# Designing a minibinder for 2-hydroxyacyl-CoA dehydratase

Target, 2-hydroxyacyl-CoA dehydratase: MTRSEVYDALRAWLQSHGFDVGYRVQKRFWNEMEGTEVERYLVIQQNGGGKPEEAITRDFFRILVLSGQNDSDINEVENRADAIRQAMIDDYQTECIISMQPIGGITAIQTEEGRYLFDISFQTIISR

Starting binder: GDDELAAAFRAEEEALAREAEEVLRRVRRRLRRRGGRPPTPAEKAGLRADSKEIKAFFEAILDVAERDGPPSRLIELYAELVELSKELYRLRKQ

A model of the two together, with the target as the first chain:
Amino acid sequence: MTRSEVYDALRAWLQSHGFDVGYRVQKRFWNEMEGTEVERYLVIQQNGGGKPEEAITRDFFRILVLSGQNDSDINEVENRADAIRQAMIDDYQTECIISMQPIGGITAIQTEEGRYLFDISFQTIISR
Amino acid sequence: GDDELAAAFRAEEEALAREAEEVLRRVRRRLRRRGGRPPTPAEKAGLRADSKEIKAFFEAILDVAERDGPPSRLIELYAELVELSKELYRLRKQ
Repeated sequence: MTRSEVYDALRAWLQSHGFDVGYRVQKRFWNEMEGTEVERYLVIQQNGGGKPEEAITRDFFRILVLSGQNDSDINEVENRADAIRQAMIDDYQTECIISMQPIGGITAIQTEEGRYLFDISFQTIISR
Repeated sequence: GDDELAAAFRAEEEALAREAEEVLRRVRRRLRRRGGRPPTPAEKAGLRADSKEIKAFFEAILDVAERDGPPSRLIELYAELVELSKELYRLRKQ
């Protein structure tokens, strides 16, 4: 299974739970588009793991849940992050991702632009 | 010593392989007996329990592989567990 296929499976998983509703979804890198200051983002990123020559290994990802700049409802954004993390525990599989498992709690930071960012780090076991 | 530690790791690997083979046989037999009908909610609960048991084997095999590089027997069993996990997933989603 290629890295691109893993990103697509994770995006589809988010969509299957409706977690993308109200959020712009991006893969690999957050790119704040011009005119989207009040827009919310979900960003799927690989976060380490996966030795290229190993027959079996783990891969690490994160999902970043970003509020708008000066967002009027930070609680909704934090609740979305909580729901995503809980859904990984409850619905930990796709057809090609054997397991998703959150690592630690959700960490939060504020960007220079005044967005809140909630980081959901997790490990995956991927079909090879 | 180092020889005793290596022997203990090998015994652990062999025990893990035997347990994985047993789970594969047990779950495959159960799936062969159930036929082609969509599973009931009670059957889906059993399929979820089987999936969770298999998940524990993935974690255990990966821990061994990260420690010592995986023996070929565990790599083969891992591949069989992957295919079984996909089959259980498809049944749970019917």

All structures and binding effects described here are computed predictions, not measurements.

## The binder's helical face

Q: What does E66Q+V82L+S85Q do, spread across binder helices 2 and 3?

A: Predicted binding is reduced. Leu82 gains packing against target Ile98, and Gln85 rests on target Gln93 and Ile98, giving up serine's hydrogen bond to Gln93. Neutral Gln66 loses the salt bridge to target Arg58. The lost polar links may outweigh the added packing.

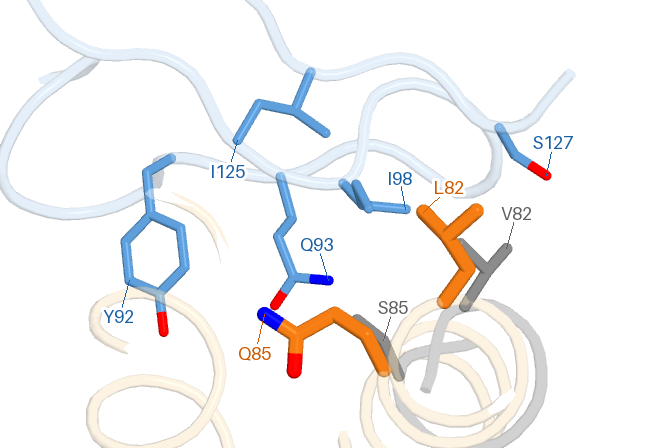
S85Q and V82L near target Gln93 and Ile98, with old side chains gray, new ones orange and target residues blue. Here and below, any dashes link polar atoms that lie close in one sampled model; the text counts only contacts that most of the models share.

Q: How does F58Q+Y78E+R92H compare with the starting binder?

A: Its predicted effect is negative. Phe58 lies against target Ile98 and Ile125, which Gln58 only grazes. Glu78 still meets target Ile56, but brings a charge to a hydrophobic side chain. His92 loses arginine's hydrogen bond to target Gln93. Any of these could contribute.

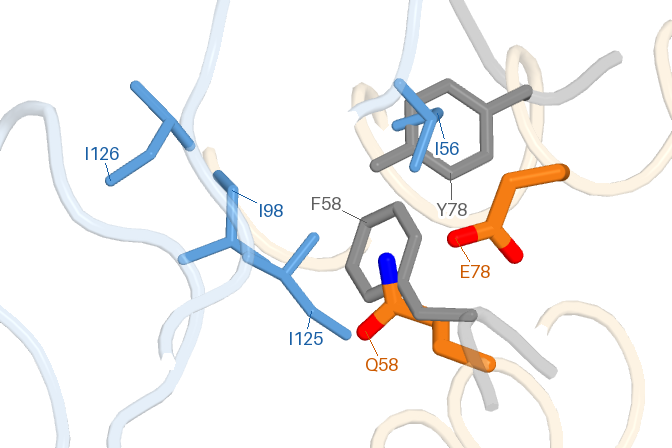
F58Q and Y78E beside target Ile56, Ile98 and Ile125.

Q: What follows from Y78A+Y89N, both in helix 3?

A: The design is far less likely to bind, by the model, and cannot be placed reliably on the target. Tyr78 originally covers target Ile56, and Tyr89 lies along target Gln93, Thr94 and Glu95. Removing both rings probably strips away much of this helix's contact surface.

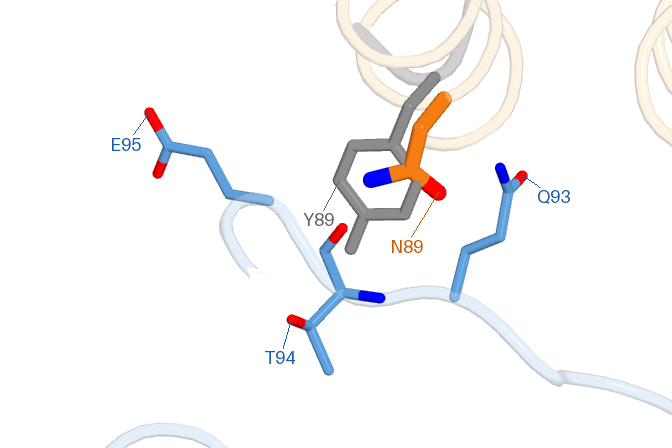
Y89N with target Gln93, Thr94 and Glu95.

Q: How does the charge pattern of D63S+E66D+R90E fare?

A: It is predicted to be harmful. Asp66 keeps a salt bridge to target Arg58, but Ser63 cannot form one, and binder Glu59 loses its links to target Arg58 and Gln123. Glu90 gives up arginine's pairing with target Glu95. Poorer charge matching is a plausible cause.

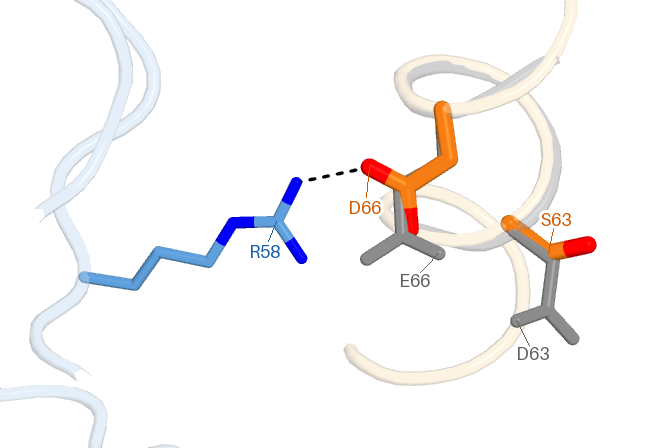
E66D and D63S around target Arg58, with the old binder laid onto the new pose.

Q: What happens with F58R+I75E+Y78A?

A: Predicted binding is reduced, and no dependable bound structure emerges. The original side chains cover a nonpolar patch on the target: Phe58 on Ile98 and Ile125, Ile75 on Ala55, and Tyr78 on Ile56. Two charges and a methyl group probably suit that patch poorly.

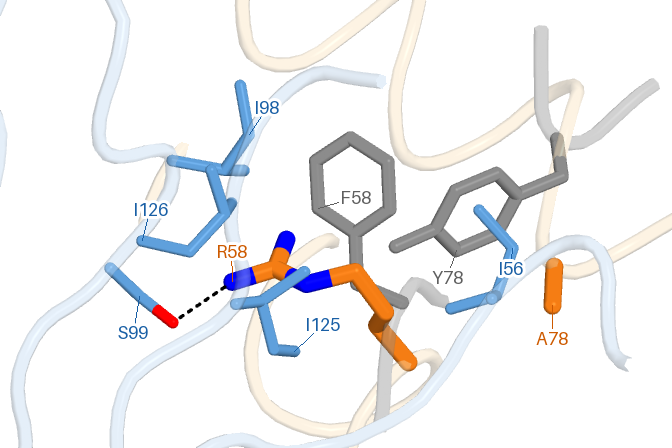
F58R and Y78A near target Ile56, Ile98 and Ile125.

## The target loop around Gln93

Q: What does Y89T do alone, near the end of binder helix 3?

A: The predicted effect is negative. The variant's placement is uncertain, so its contacts are unknown. Threonine keeps a hydroxyl but is probably too short to span target Gln93, Thr94 and Glu95 as tyrosine does.

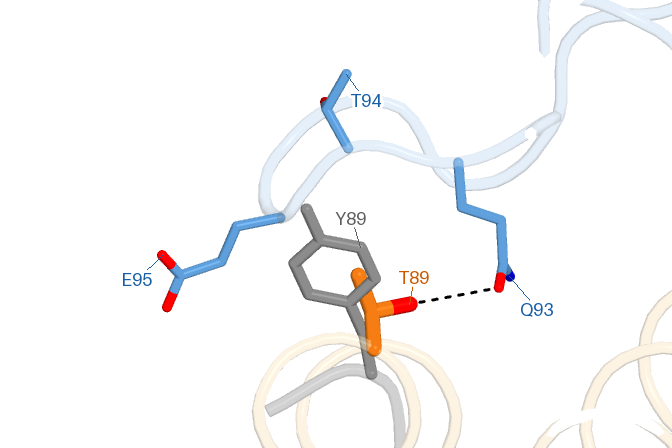
Y89T beside target Gln93, Thr94 and Glu95.

Q: And Y89R, with its longer side chain?

A: This substitution is also predicted to be harmful, again without a trustworthy bound structure. Arginine could in principle pair with target Glu95, yet length and charge do not seem to replace tyrosine's aromatic ring against this loop.

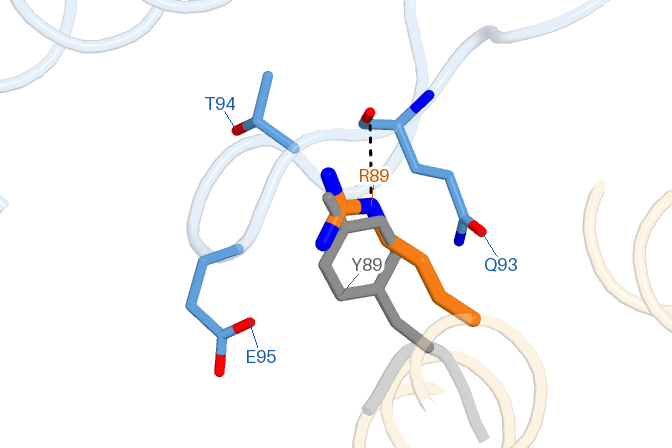
Y89R beside target Gln93, Thr94 and Glu95.

Q: What comes of K93E, a charge reversal near the binder's C-terminus?

A: Predicted binding is essentially unchanged. The salt bridge from Lys93 to target Asp91 disappears, and Glu93 finds no lasting partner. That bridge appears dispensable, perhaps because water competes for charges at a helix end. The starting binder remains the best design so far.

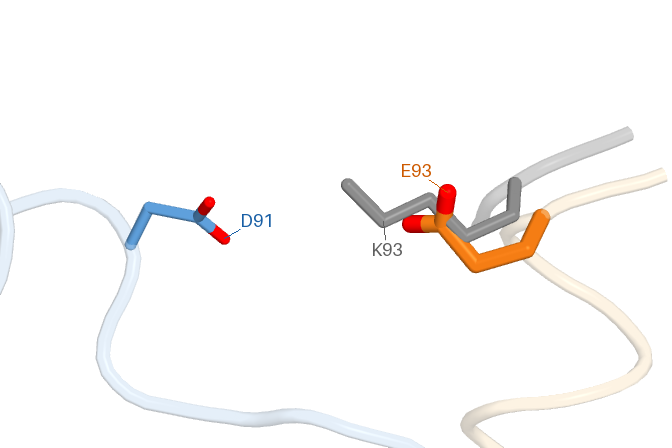
K93E with target Asp91.

## The target strands and their flanking loops

Q: How does E59Q+P70W fare, in binder helix 2 and the following loop?

A: By the model, this design is less likely to bind. Gln59 hydrogen-bonds to target Gln101 as well as Gln123, but loses glutamate's salt bridge to target Arg58. Trp70 lacks proline's contact with target Ile56, and binder Leu62 comes away from target Ile56 and Thr57. Disturbed packing there may matter, though neither substitution is tested alone.

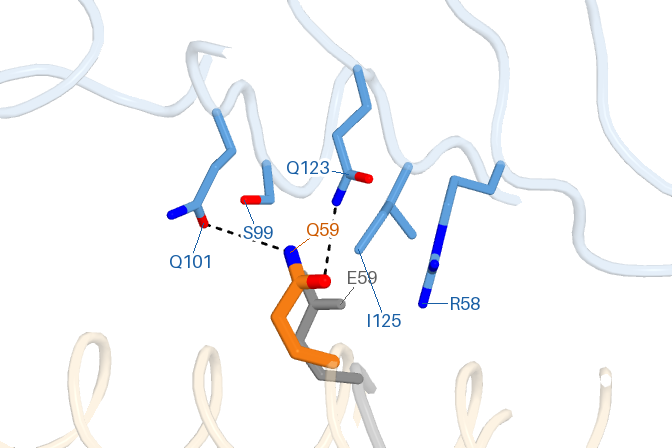
E59Q among target Arg58, Gln101 and Gln123.

Q: What is the result of F58R+A65L+I75V?

A: Predicted binding is sharply reduced, and the model settles on no reliable complex. Arg58 puts a charge where phenylalanine meets target Ile98 and Ile125, while the other substitutions resize the side chains facing target Ile56 and Ala55. Buried charge and poor fit are both possible explanations.

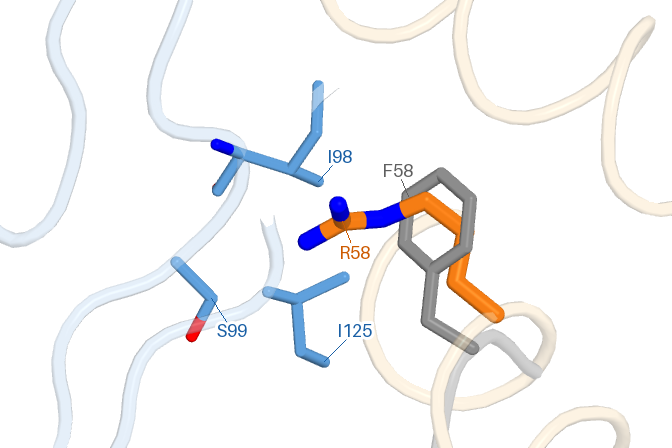
F58R near target Ile98 and Ile125, with the variant laid onto the earlier design's pose.

Q: What about F58L+K93N?

A: Predicted binding is improved, making this the best design so far, and both substitutions carry forward. Leu58 stays hydrophobic but touches target Ile98 and Ile125 more lightly than phenylalanine does. Asn93 drops the salt bridge to target Asp91, while binder Lys86 gains packing against target Ser127. These contacts do not clearly explain the gain.

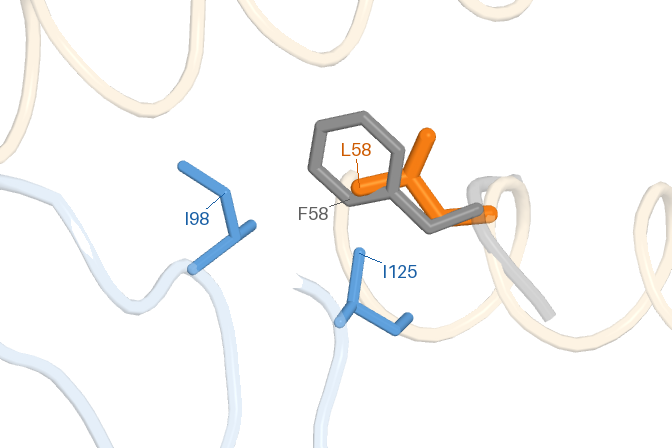
F58L with target Ile98 and Ile125.

Q: On that new background, what does E59F do in helix 2?

A: The predicted effect is positive, and Phe59 joins the best design so far. Glu59 bonds to target Arg58 and Gln123 and touches Ile125. Phenylalanine instead spreads over target Ser99, Gln101, Gln123 and Ile125, and binder Lys55 gains a hydrogen bond to the backbone of target Met100. Even polar strand residues offer surface to a ring, and covering them seems worth more than the lost salt bridge.

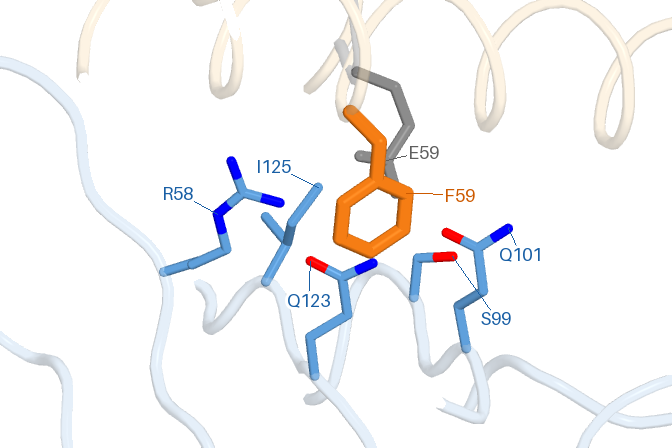
E59F among target Arg58, Ser99, Gln101, Gln123 and Ile125.

Q: How does the neighbouring substitution L58A fare?

A: It is predicted to be very harmful. In the best design so far, Leu58 sits against target Ile125, which alanine scarcely reaches. Since nothing else is substituted in this round, hydrophobic bulk here appears important.

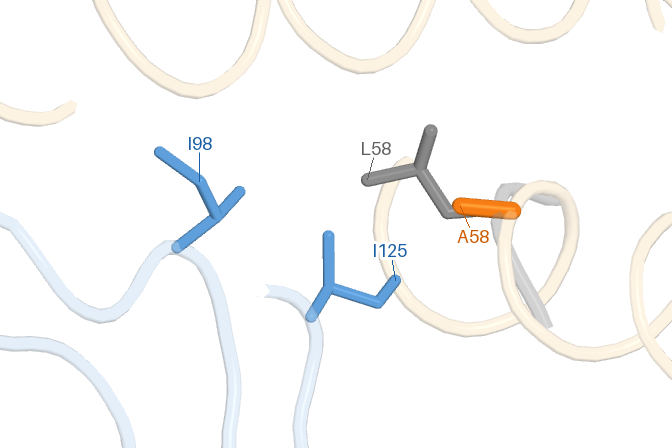
L58A with target Ile98 and Ile125.

Q: What does I75V do, removing one carbon from a helix 3 side chain?

A: The substitution is predicted to be harmless but brings no clear gain, so Ile75 stays. Valine contacts target Ala55 just as isoleucine does, suggesting that either branched hydrophobic residue suffices.

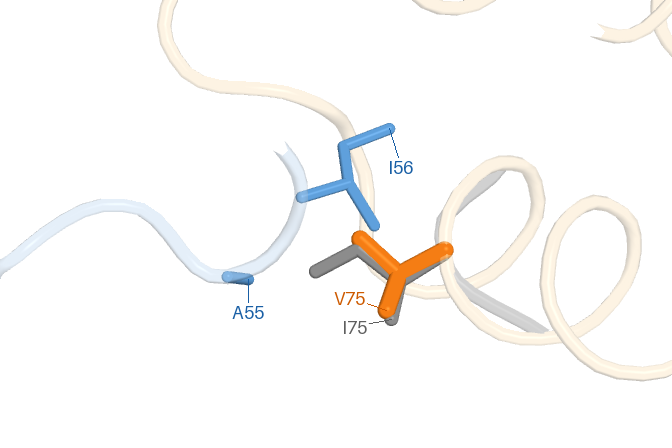
I75V near target Ala55 and Ile56.

Q: What happens when A65L enlarges a helix 2 side chain?

A: Predicted binding is reduced, so Ala65 stays. Leu65 still touches target Ile56, but binder Ile75 loses contact with target Ala55, as does binder Lys55 with target Ser99. The extra bulk may push the binder slightly out of position.

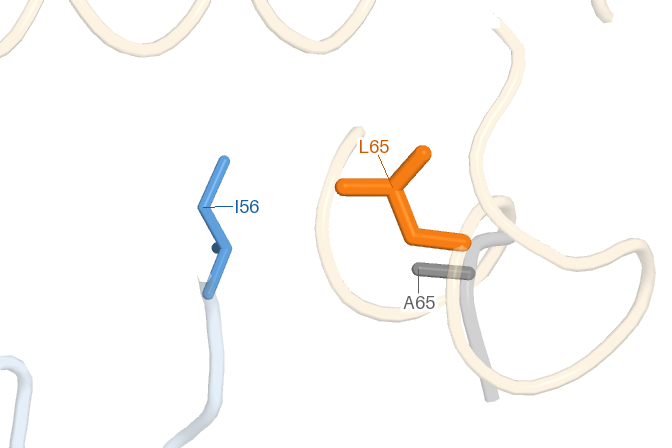
A65L beside target Ile56.

Q: How does R37G+K52R+Y78F compare with the best design so far?

A: It is more likely to bind, by the model, and all three substitutions are kept. In helix 2, Arg52 retains lysine's backbone hydrogen bond to target Tyr92, adds packing against that residue, and hydrogen-bonds to the backbone of target Ile89. Phe78, lacking tyrosine's hydroxyl, meets target Ile125 as well as Ile56. Binder loop position 37 makes no stable contact before or after. The new contacts plausibly help, but this round cannot apportion the credit.

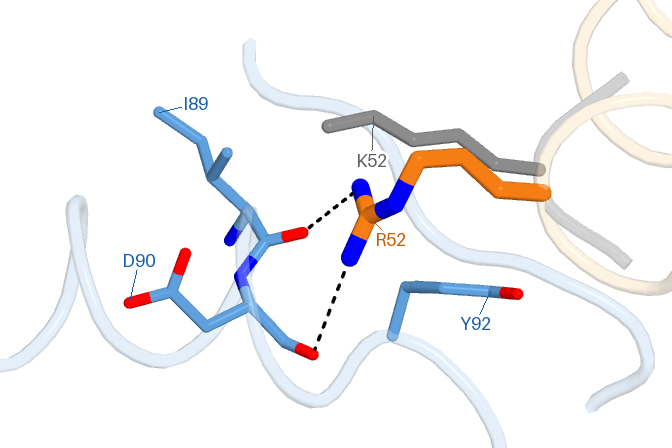
K52R with target Ile89, Asp90 and Tyr92.

## The whole interface

The best design overall carries R37G+K52R+F58L+E59F+Y78F+K93N, and its predicted binding is greatly improved over the start, with a confidently modelled interface.

Final binder: GDDELAAAFRAEEEALAREAEEVLRRVRRRLRRRGGGPPTPAEKAGLRADSREIKAFLFAILDVAERDGPPSRLIELFAELVELSKELYRLRNQ

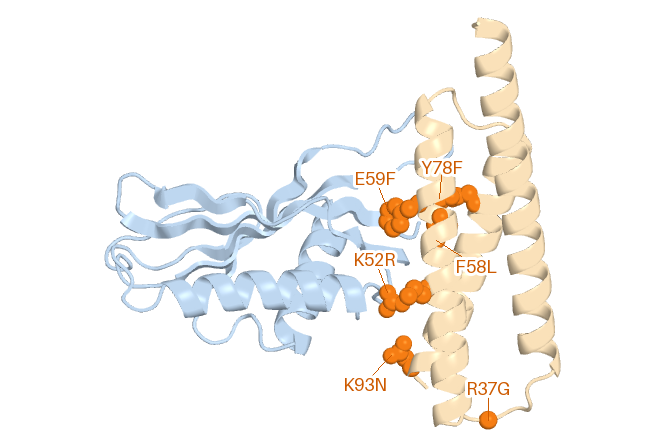
The final complex, with the target pale blue, the binder pale orange and side chains that differ from the start as orange spheres.

The predictions favor a hydrophobic centre, with binder Leu58, Leu62, Phe78 and Val82 covering target Ile56, Ile98 and Ile125, and an aromatic Phe59 lying across the strands. Near target Ala55 and Ile56, they favor a small Ala65 and accept isoleucine or valine at binder position 75.

Around that centre, the preferred designs keep Tyr89 against the target's Gln93 loop and acidic Asp63 and Glu66 beside target Arg58. Binder Arg52 and Lys55 add hydrogen bonds to the target backbone, while the salt bridge from binder position 93 appears optional. Support for the acidic pair, Arg52 and Phe78 comes only from combined substitutions, and Lys55 and Leu62 are never varied.

In the binder, the predictions argue against shrinking position 58 to alanine, enlarging 65 to leucine, or replacing Tyr89 with threonine or arginine. Less directly, they also disfavor strongly polar or charged side chains at 58, 75 and 78.